The target was a HIT domain-containing protein.

Target sequence: MAGDPNEKTIFDKIVSGEMPSHKVYEDERVLAFKDVNPKAPTHILIIPKNKDGLSQLRLAQAPQHVELLGHLMCAIAKIAHEQNLGDYRIVINDGPGAGQSVYHLHAHLLAGRPLGWPPG

Starting minibinder: GLKINYGGVSKEFALEVLEKLAEVARENPGKSLKEILLLFMEEAAKEYIQEPEYWKALEVVSKMKDAFKKEFPDEDDPAAFAEAIAEYIRENQ

Folding the sequences together gives this model.
């Protein structure tokens, strides 16, 4: 595994407000904020506020993480609706070969242009 | 003086990042530290196009901000921040 599930990351500082962010959505379980280096007209990161050991998606276990992951997906759908995004893509990278660089589970929400296929 | 744990980045990378942070702070008098961090995040997006380097740079910046606020909890002046960074760089080259 590439990241320590118990180690704090820059995303923990964004959640606490110790590092600034452009927040788009927040509830008791998730925080969403704009990526400062966007790869699409809309590029939002959605993260659990408490990663609960999820440095990477590969560490997810049922039933422990089912409610959190379900909540995260529903929050993405809610953000997409509230922002009137229309068509969008969600990307979760797992490990350095897929481009993961912060070891705190996060989803990329991309919208606002035609998106290529294949995705990589 | 200030103390920073570089984590998983080299000293050379960390010092390069800190030089850029000090430059942003010097060039933006009258801003708060929060505004300096936001400006640095925008500048870092242009400089560190590869995602791993971008987030690693922000980790270094976050640690410097933490160290500065620990030593000078009431200080928010970017000129003071820039000078503290410059002194750190001189002491750790």
């Amino acid at each position: 595994m590439a990241g320590d599930p118990n180690e704090k990351t820059i995303f923990d500082k964004i959640v606490s407000g110790e590092m600034p962010s452009h927040k788009v959505y927040e509830d008791e379980r998730v925080l969403a904020f704009k990526d400062v280096n966007p790869k699409a007209p809309t590029h939002i990161l959605i993260i659990p506020k408490n990663k609960d050991g999820l440095s990477q998606l590969r560490l997810a276990q049922a039933p422990q993480h089912v409610e959190l992951l379900g909540h995260l997906m529903c929050a993405i759908a809610k953000i997409a609706h509230e922002q009137n995004l229309g068509d969008y893509r969600i990307v979760i990278n797992d490990g350095p070969g897929a481009g993961q660089s912060v070891y705190h589970l996060h989803a990329h929400l991309l919208a606002g242009r035609p998106l290529g296929w294949p995705p990589g | 003086g200030l103390k920073i744990n570089y984590g998983g980045v080299s000293k050379e990378f960390a010092l390069e990042v800190l030089e850029k942070l000090a430059e942003v702070a010097r060039e933006n008098p009258g801003k708060s530290l929060k505004e300096i961090l936001l400006l640095f995040m925008e500048e870092a997006a242009k400089e560190y196009i590869q995602e791993p380097e971008y987030w690693k740079a922000l980790e270094v910046v976050s640690k410097m901000k933490d160290a500065f606020k620990k030593e000078f909890p009431d200080e928010d002046d970017p000129a003071a921040f820039a000078e503290a960074i410059a002194e750190y760089i001189r002491e750790n080259q």

Every structure and outcome here was computed, and none was measured.

## Candidate 1

Changing the binder's tyrosine 54 to asparagine, in helix 3, left predicted binding essentially unchanged. The ring had rested on the target's Val36, and the smaller amide met both Val36 and Asn37, suggesting that an aromatic was dispensable here. The starting design remained the reference, the best design so far.

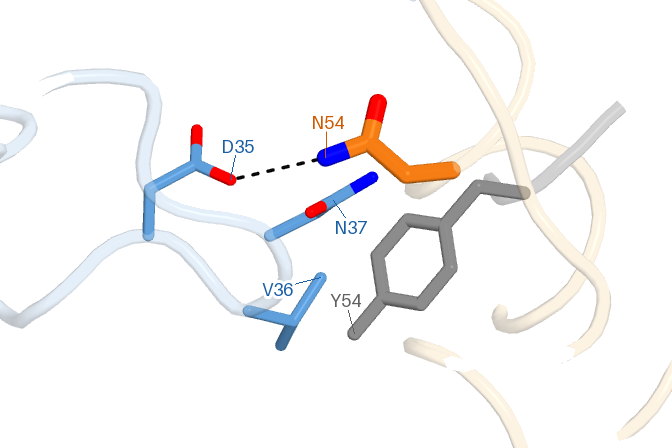
Tyrosine 54 to asparagine, with the old side chain gray, the new one orange, and target Asp35, Val36 and Asn37 blue. Throughout, dashed lines are the polar contacts of just the one model drawn; the discussion ignores those that don't recur across predictions.

## Candidate 2

Lysine 34 to methionine, in helix 2, improved predicted binding. Lysine had touched only the target's Pro20, whereas methionine lay along Glu18, Met19 and Pro20. A flexible, uncharged chain probably suited this partly nonpolar loop better. This became the reference.

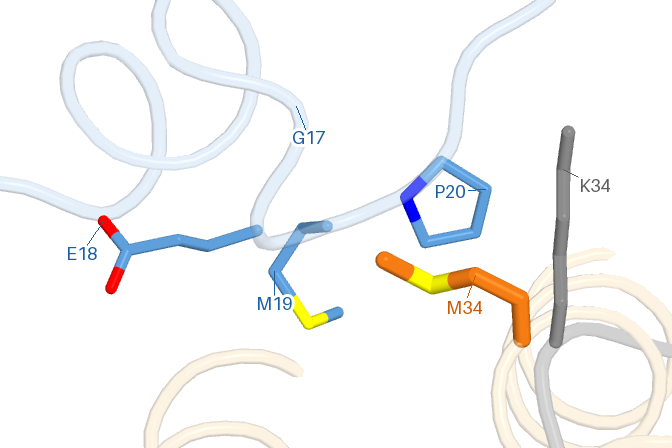
Lysine 34 to methionine, beside target Glu18, Met19 and Pro20.

## Candidate 3

This candidate combined alanine 45 to valine, isoleucine 49 to aspartate, proline 52 to asparagine and tryptophan 55 to asparagine. Predicted binding was greatly reduced, and the binder could not be placed reliably. Tryptophan had nestled against the target's Ile10, Phe11, Leu45 and Val102, so a small polar replacement was a likely cause, though not an isolated one.

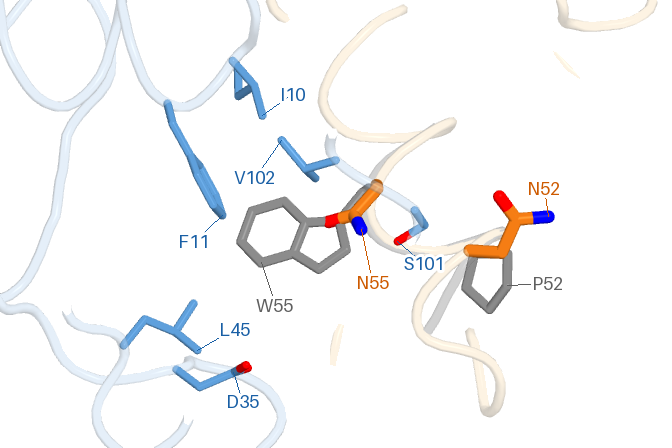
Tryptophan 55 and proline 52 to asparagine, overlaid on the earlier pose near target Ile10, Phe11, Ser101 and Val102.

## Candidate 4

Together, leucine 38 to glycine, proline 52 to glutamate, tyrosine 54 to phenylalanine and lysine 63 to glutamate improved predicted binding. On helix 3, Glu63 formed a salt bridge with the target's Lys13, while Phe54 stayed on target Val36. The charge pairing may have outweighed fading contacts, from position 38 to target Pro20 and His22 and from position 52 to target Ser101. All four mutations were carried forward.

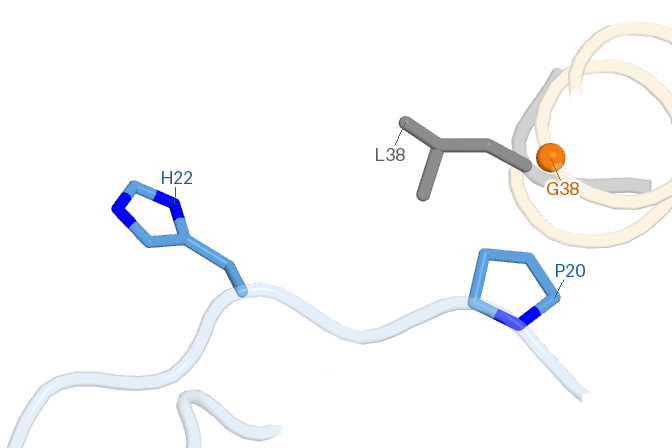
Leucine 38 to glycine, near target Pro20 and His22.

## Candidate 5

With leucine 37 to phenylalanine, glutamate 52 to glutamine and lysine 65 to glutamate, predicted binding was reduced. Phenylalanine added contact with the target's Met19, and glutamine with its Ser101. Position 65 traded a hydrogen bond to the target's Glu18 backbone for a salt bridge with Lys13, while binder Glu63 lost its own bridge. The glutamates may have competed for that lysine.

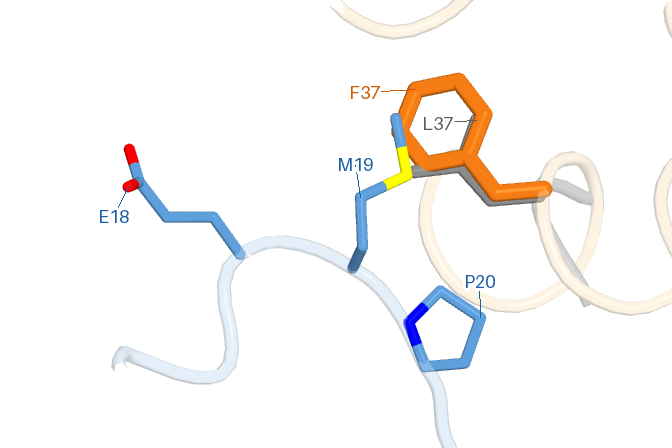
Leucine 37 to phenylalanine, beside target Glu18, Met19 and Pro20.

## Candidate 6

Next came leucine 37 to tyrosine, methionine 41 to asparagine and isoleucine 49 to leucine, which sharply reduced predicted binding. Tyrosine still met the target's Pro20, and position 49 remained peripheral, but asparagine only grazed the proline that methionine had covered. Losing that nonpolar contact plausibly hurt, as may the loss of the bridge from binder Glu63 to target Lys13.

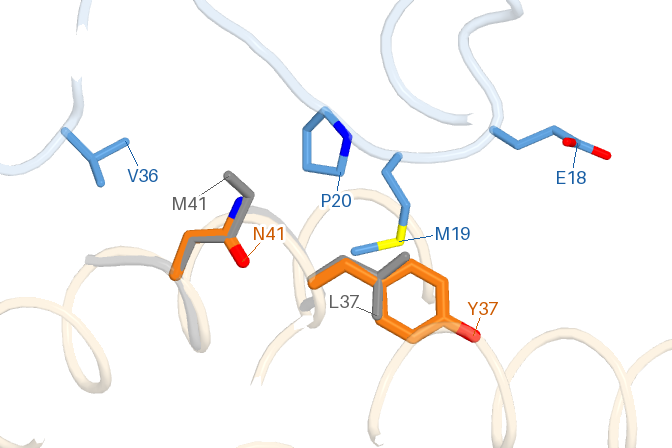
Leucine 37 to tyrosine and methionine 41 to asparagine, near target Met19, Pro20 and Val36.

## Candidate 7

After phenylalanine 54 to isoleucine, predicted binding was about the same. The side chain's contact moved from the target's Val36 to Asn37, again suggesting that this position needed no ring. The reference kept phenylalanine.

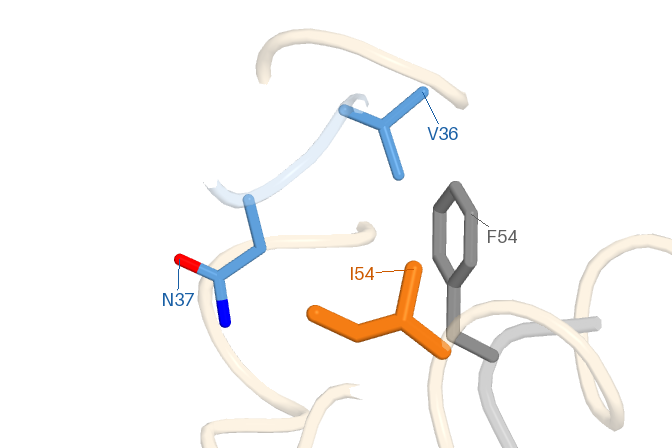
Phenylalanine 54 to isoleucine, beside target Val36 and Asn37.

## Candidate 8

Pairing glutamate 51 to phenylalanine with serine 62 to valine greatly reduced predicted binding and left no dependable model of the complex. Glutamate had sat near the target's like-charged Asp35, and serine had hydrogen-bonded to its Lys13. Valine has no hydroxyl for that bond, although either helix 3 mutation could have been responsible.

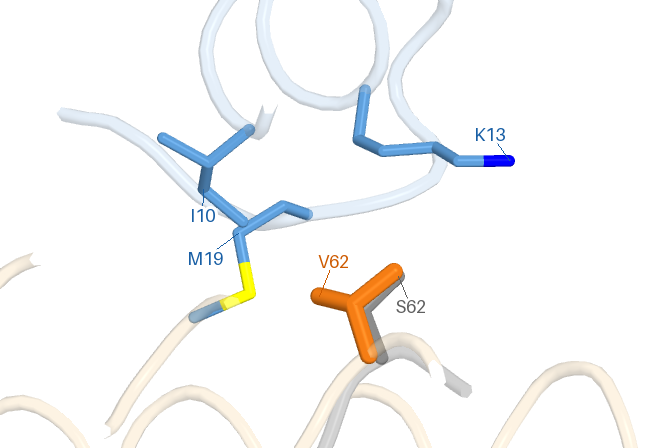
Serine 62 to valine, near target Ile10, Lys13 and Met19.

## Candidate 9

On its own, serine 62 to glutamine reduced predicted binding. The longer chain reached the target's Ile10 as well as Lys13 and Met19, but the hydrogen bond to Lys13 disappeared, along with the salt bridge from binder Glu63. Extra bulk seemed to disturb the polar contacts around that lysine.

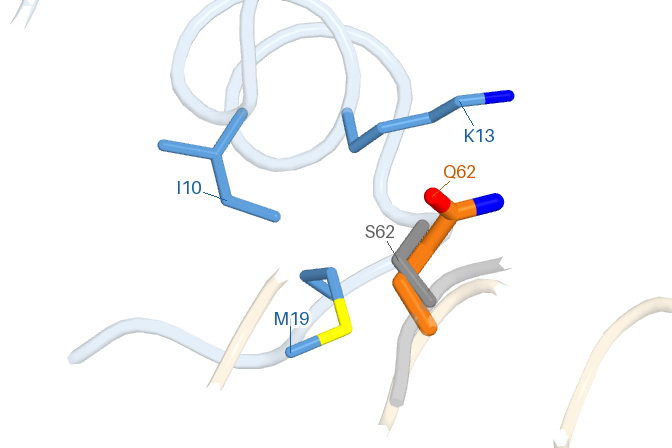
Serine 62 to glutamine, with target Ile10, Lys13 and Met19.

## Candidate 10

Two charges were reversed, glutamate 42 to lysine and glutamate 51 to lysine. Predicted binding was severely reduced, and the binder's placement became uncertain. Glu42 had only brushed the target's Val36, and lysine at 51 might have been expected to attract target Asp35, so the earlier contacts did not explain the result.

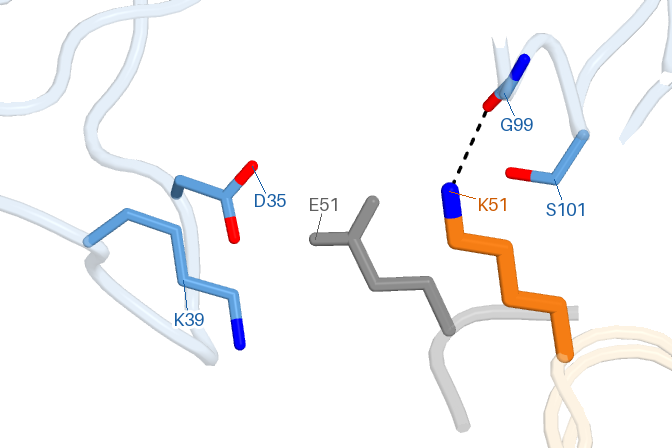
Glutamate 51 to lysine, near target Asp35, Lys39 and Ser101.

## Candidate 11

Isoleucine 49 to proline, glutamate 51 to aspartate and leucine 58 to isoleucine gave improved predicted binding. In the loop before helix 3, the Pro49 backbone gained a hydrogen bond to the target's Asn37. Asp51 remained near target Asp35 but also formed a salt bridge with Lys39, and Ile58 kept the contact with target Ile10. A stiffer loop and a shorter acid may both have helped. All three entered the reference.

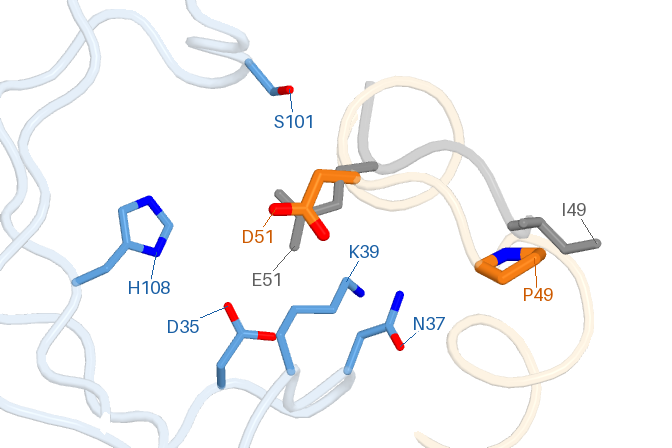
Glutamate 51 to aspartate and isoleucine 49 to proline, near target Asp35, Asn37 and Lys39.

## Candidate 12

In helix 2, leucine 37 to phenylalanine and alanine 45 to serine reduced predicted binding. Phenylalanine met the target's Met19 and Pro20, as leucine had, while serine kept target Asn37 but lost Val36. The binder's Glu63 and Lys65 also lost their bonds to target Lys13 and Glu18, respectively, perhaps because the binder sat differently.

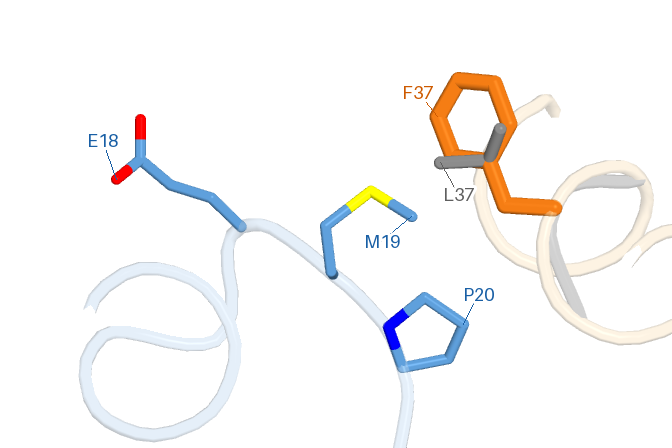
Leucine 37 to phenylalanine, with target Glu18, Met19 and Pro20.

## Candidate 13

The single mutation serine 62 to arginine greatly reduced predicted binding. Arginine reached the target's Ile10, but put a positive charge beside Lys13 where serine had offered a hydrogen bond. Binder Glu63 also lost its salt bridge. Repulsion probably added to the cost of bulk.

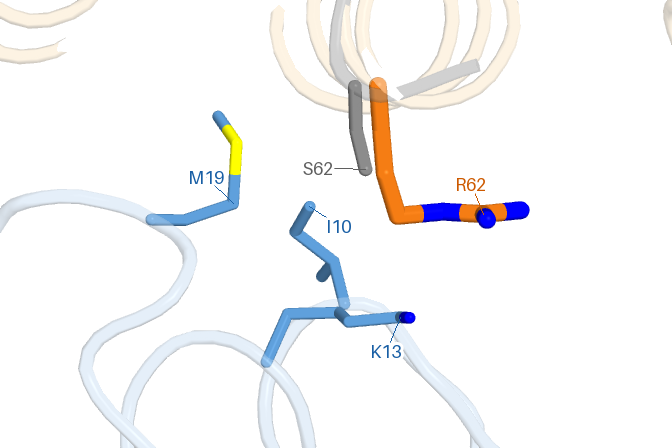
Serine 62 to arginine, beside target Ile10, Lys13 and Met19.

## Candidate 14

With tyrosine 88 to phenylalanine, in helix 4, predicted binding improved. Neither residue made lasting contact with the target, and binder Asp51 lost its bridge to target Lys39, so the contacts offered no explanation. The mutation was kept.

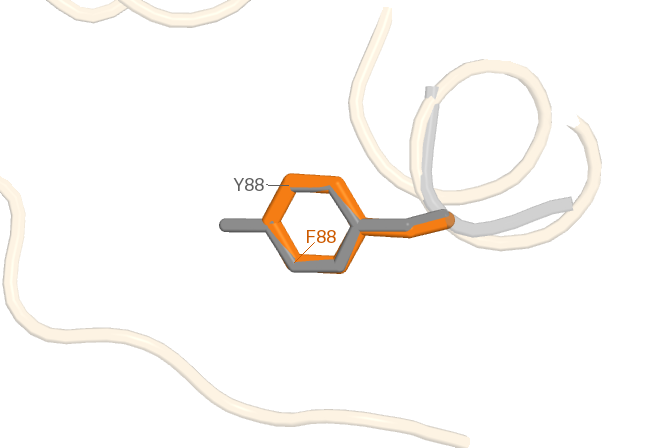
Tyrosine 88 to phenylalanine, with no target residue close enough to draw.

## Candidate 15

Combining leucine 37 to methionine with phenylalanine 54 to leucine improved predicted binding. Methionine stayed against the target's Met19 and Pro20, while leucine only skimmed Val36 and Asn37. The binder's Met41 and Trp55 now reached target Val36, and its Asp51 regained the bridge to target Lys39. Removing the ring may have let neighbours settle closer, but the effects were not separated. This became the reference.

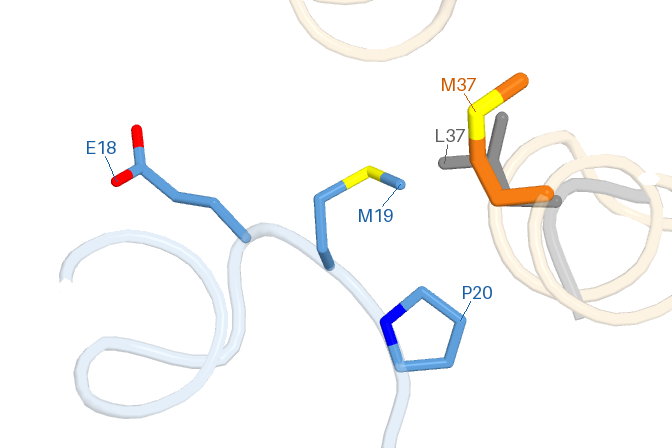
Leucine 37 to methionine, beside target Glu18, Met19 and Pro20.

## Candidate 16

The mutations were valine 17 to histidine, aspartate 51 to glutamate, tryptophan 55 to leucine and glutamate 63 to arginine. Predicted binding was strongly reduced. Leucine touched the target's Ser101 and Val102 but gave up Ile10, Phe11, Ile14 and Val36. Positions 51 and 63 lost their salt bridges, while position 17, in helix 1, stayed off the interface. Both nonpolar and charged losses probably contributed.

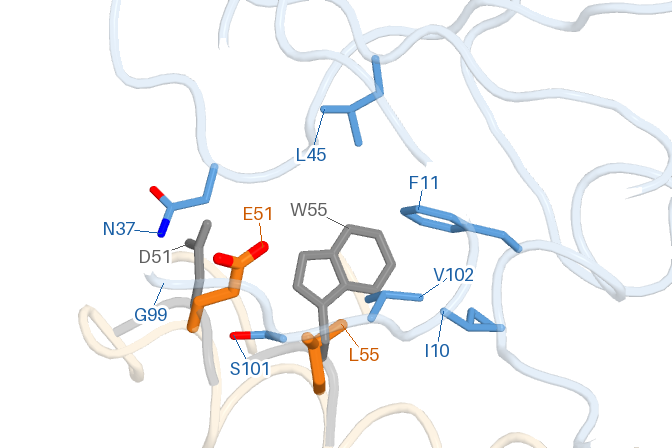
Tryptophan 55 to leucine and aspartate 51 to glutamate, near target Ile10, Phe11, Ser101 and Val102.

## Candidate 17

Glutamate 52 to lysine, leucine 54 to tryptophan and serine 62 to threonine left predicted binding much reduced, with no trustworthy bound arrangement. Previously, the Glu52 backbone had hydrogen-bonded to target Ser101, and Ser62 to target Lys13. The charge reversal, the large ring at a marginal contact or threonine's extra methyl could each have interfered.

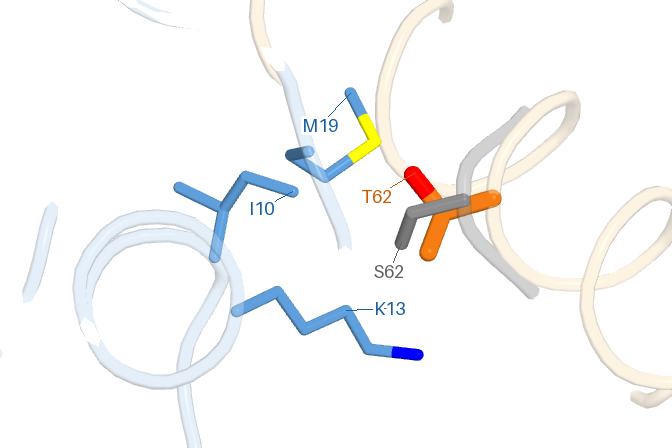
Serine 62 to threonine, near target Ile10, Lys13 and Met19.

## Candidate 18

When alanine 45 to valine accompanied tryptophan 55 to methionine, predicted binding was greatly reduced. Valine added contact with the target's Val36, but methionine reached only Ser101 and Val102, leaving the patch around Ile10 and Phe11. Being nonpolar was apparently insufficient without tryptophan's broad ring.

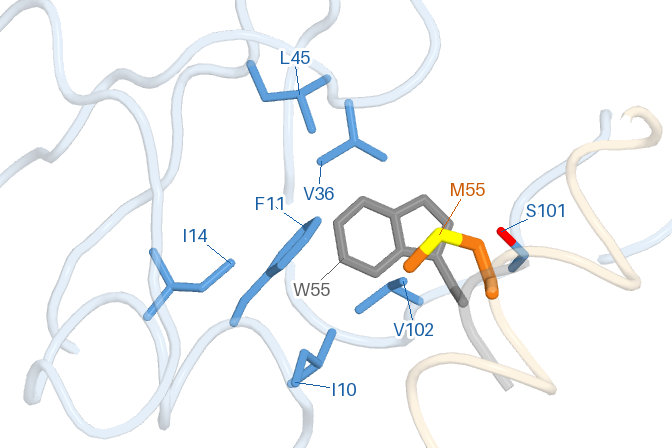
Tryptophan 55 to methionine, near target Ile10, Phe11, Ile14, Val36 and Val102.

## The final design

Candidate 15 was the best overall, with a confidently modelled interface and greatly improved predicted binding over the start. Its retained mutations gave it Met34, Met37, Gly38, Pro49, Asp51, Glu52, Leu54, Ile58, Glu63 and Phe88.

Final sequence: GLKINYGGVSKEFALEVLEKLAEVARENPGKSLMEIMGLFMEEAAKEYPQDEELWKAIEVVSEMKDAFKKEFPDEDDPAAFAEAIAEFIRENQ

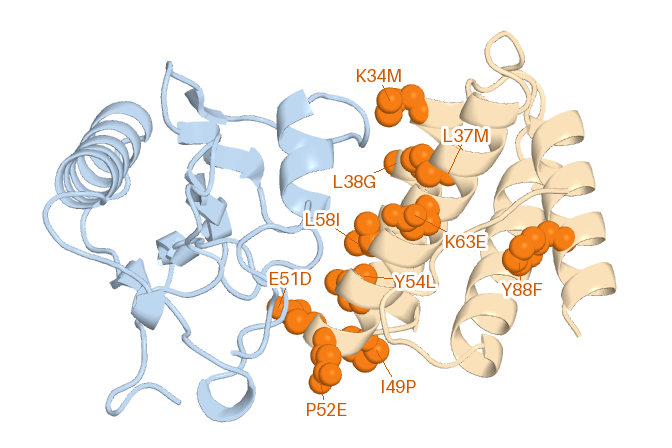
The final complex, with the target pale blue, the binder pale orange and side chains that differ from the start as orange spheres.

The predictions favored a nonpolar centre built on binder Trp55, against the target's Ile10, Phe11, Ile14, Val36 and Val102, with binder Ile58 alongside. They also favored methionines at binder positions 34, 37 and 41, covering the target loop around Met19 and Pro20.

Around that centre, the preferred design met target Lys13 with a small hydrogen-bonding Ser62 and acidic Glu63 and Asp66, while its Lys65 bonded to the target's Glu18 backbone. Its Asp51 paired with target Lys39, and the backbones of its Pro49 and Glu52 bonded to target Asn37 and Ser101. Position 54 tolerated several side chains.

The predictions argued most directly against enlarging binder Ser62, especially with a positive charge. Replacing Trp55, putting an aromatic at 37 or removing the acid at 51 also fared poorly every time, although always in company with other mutations.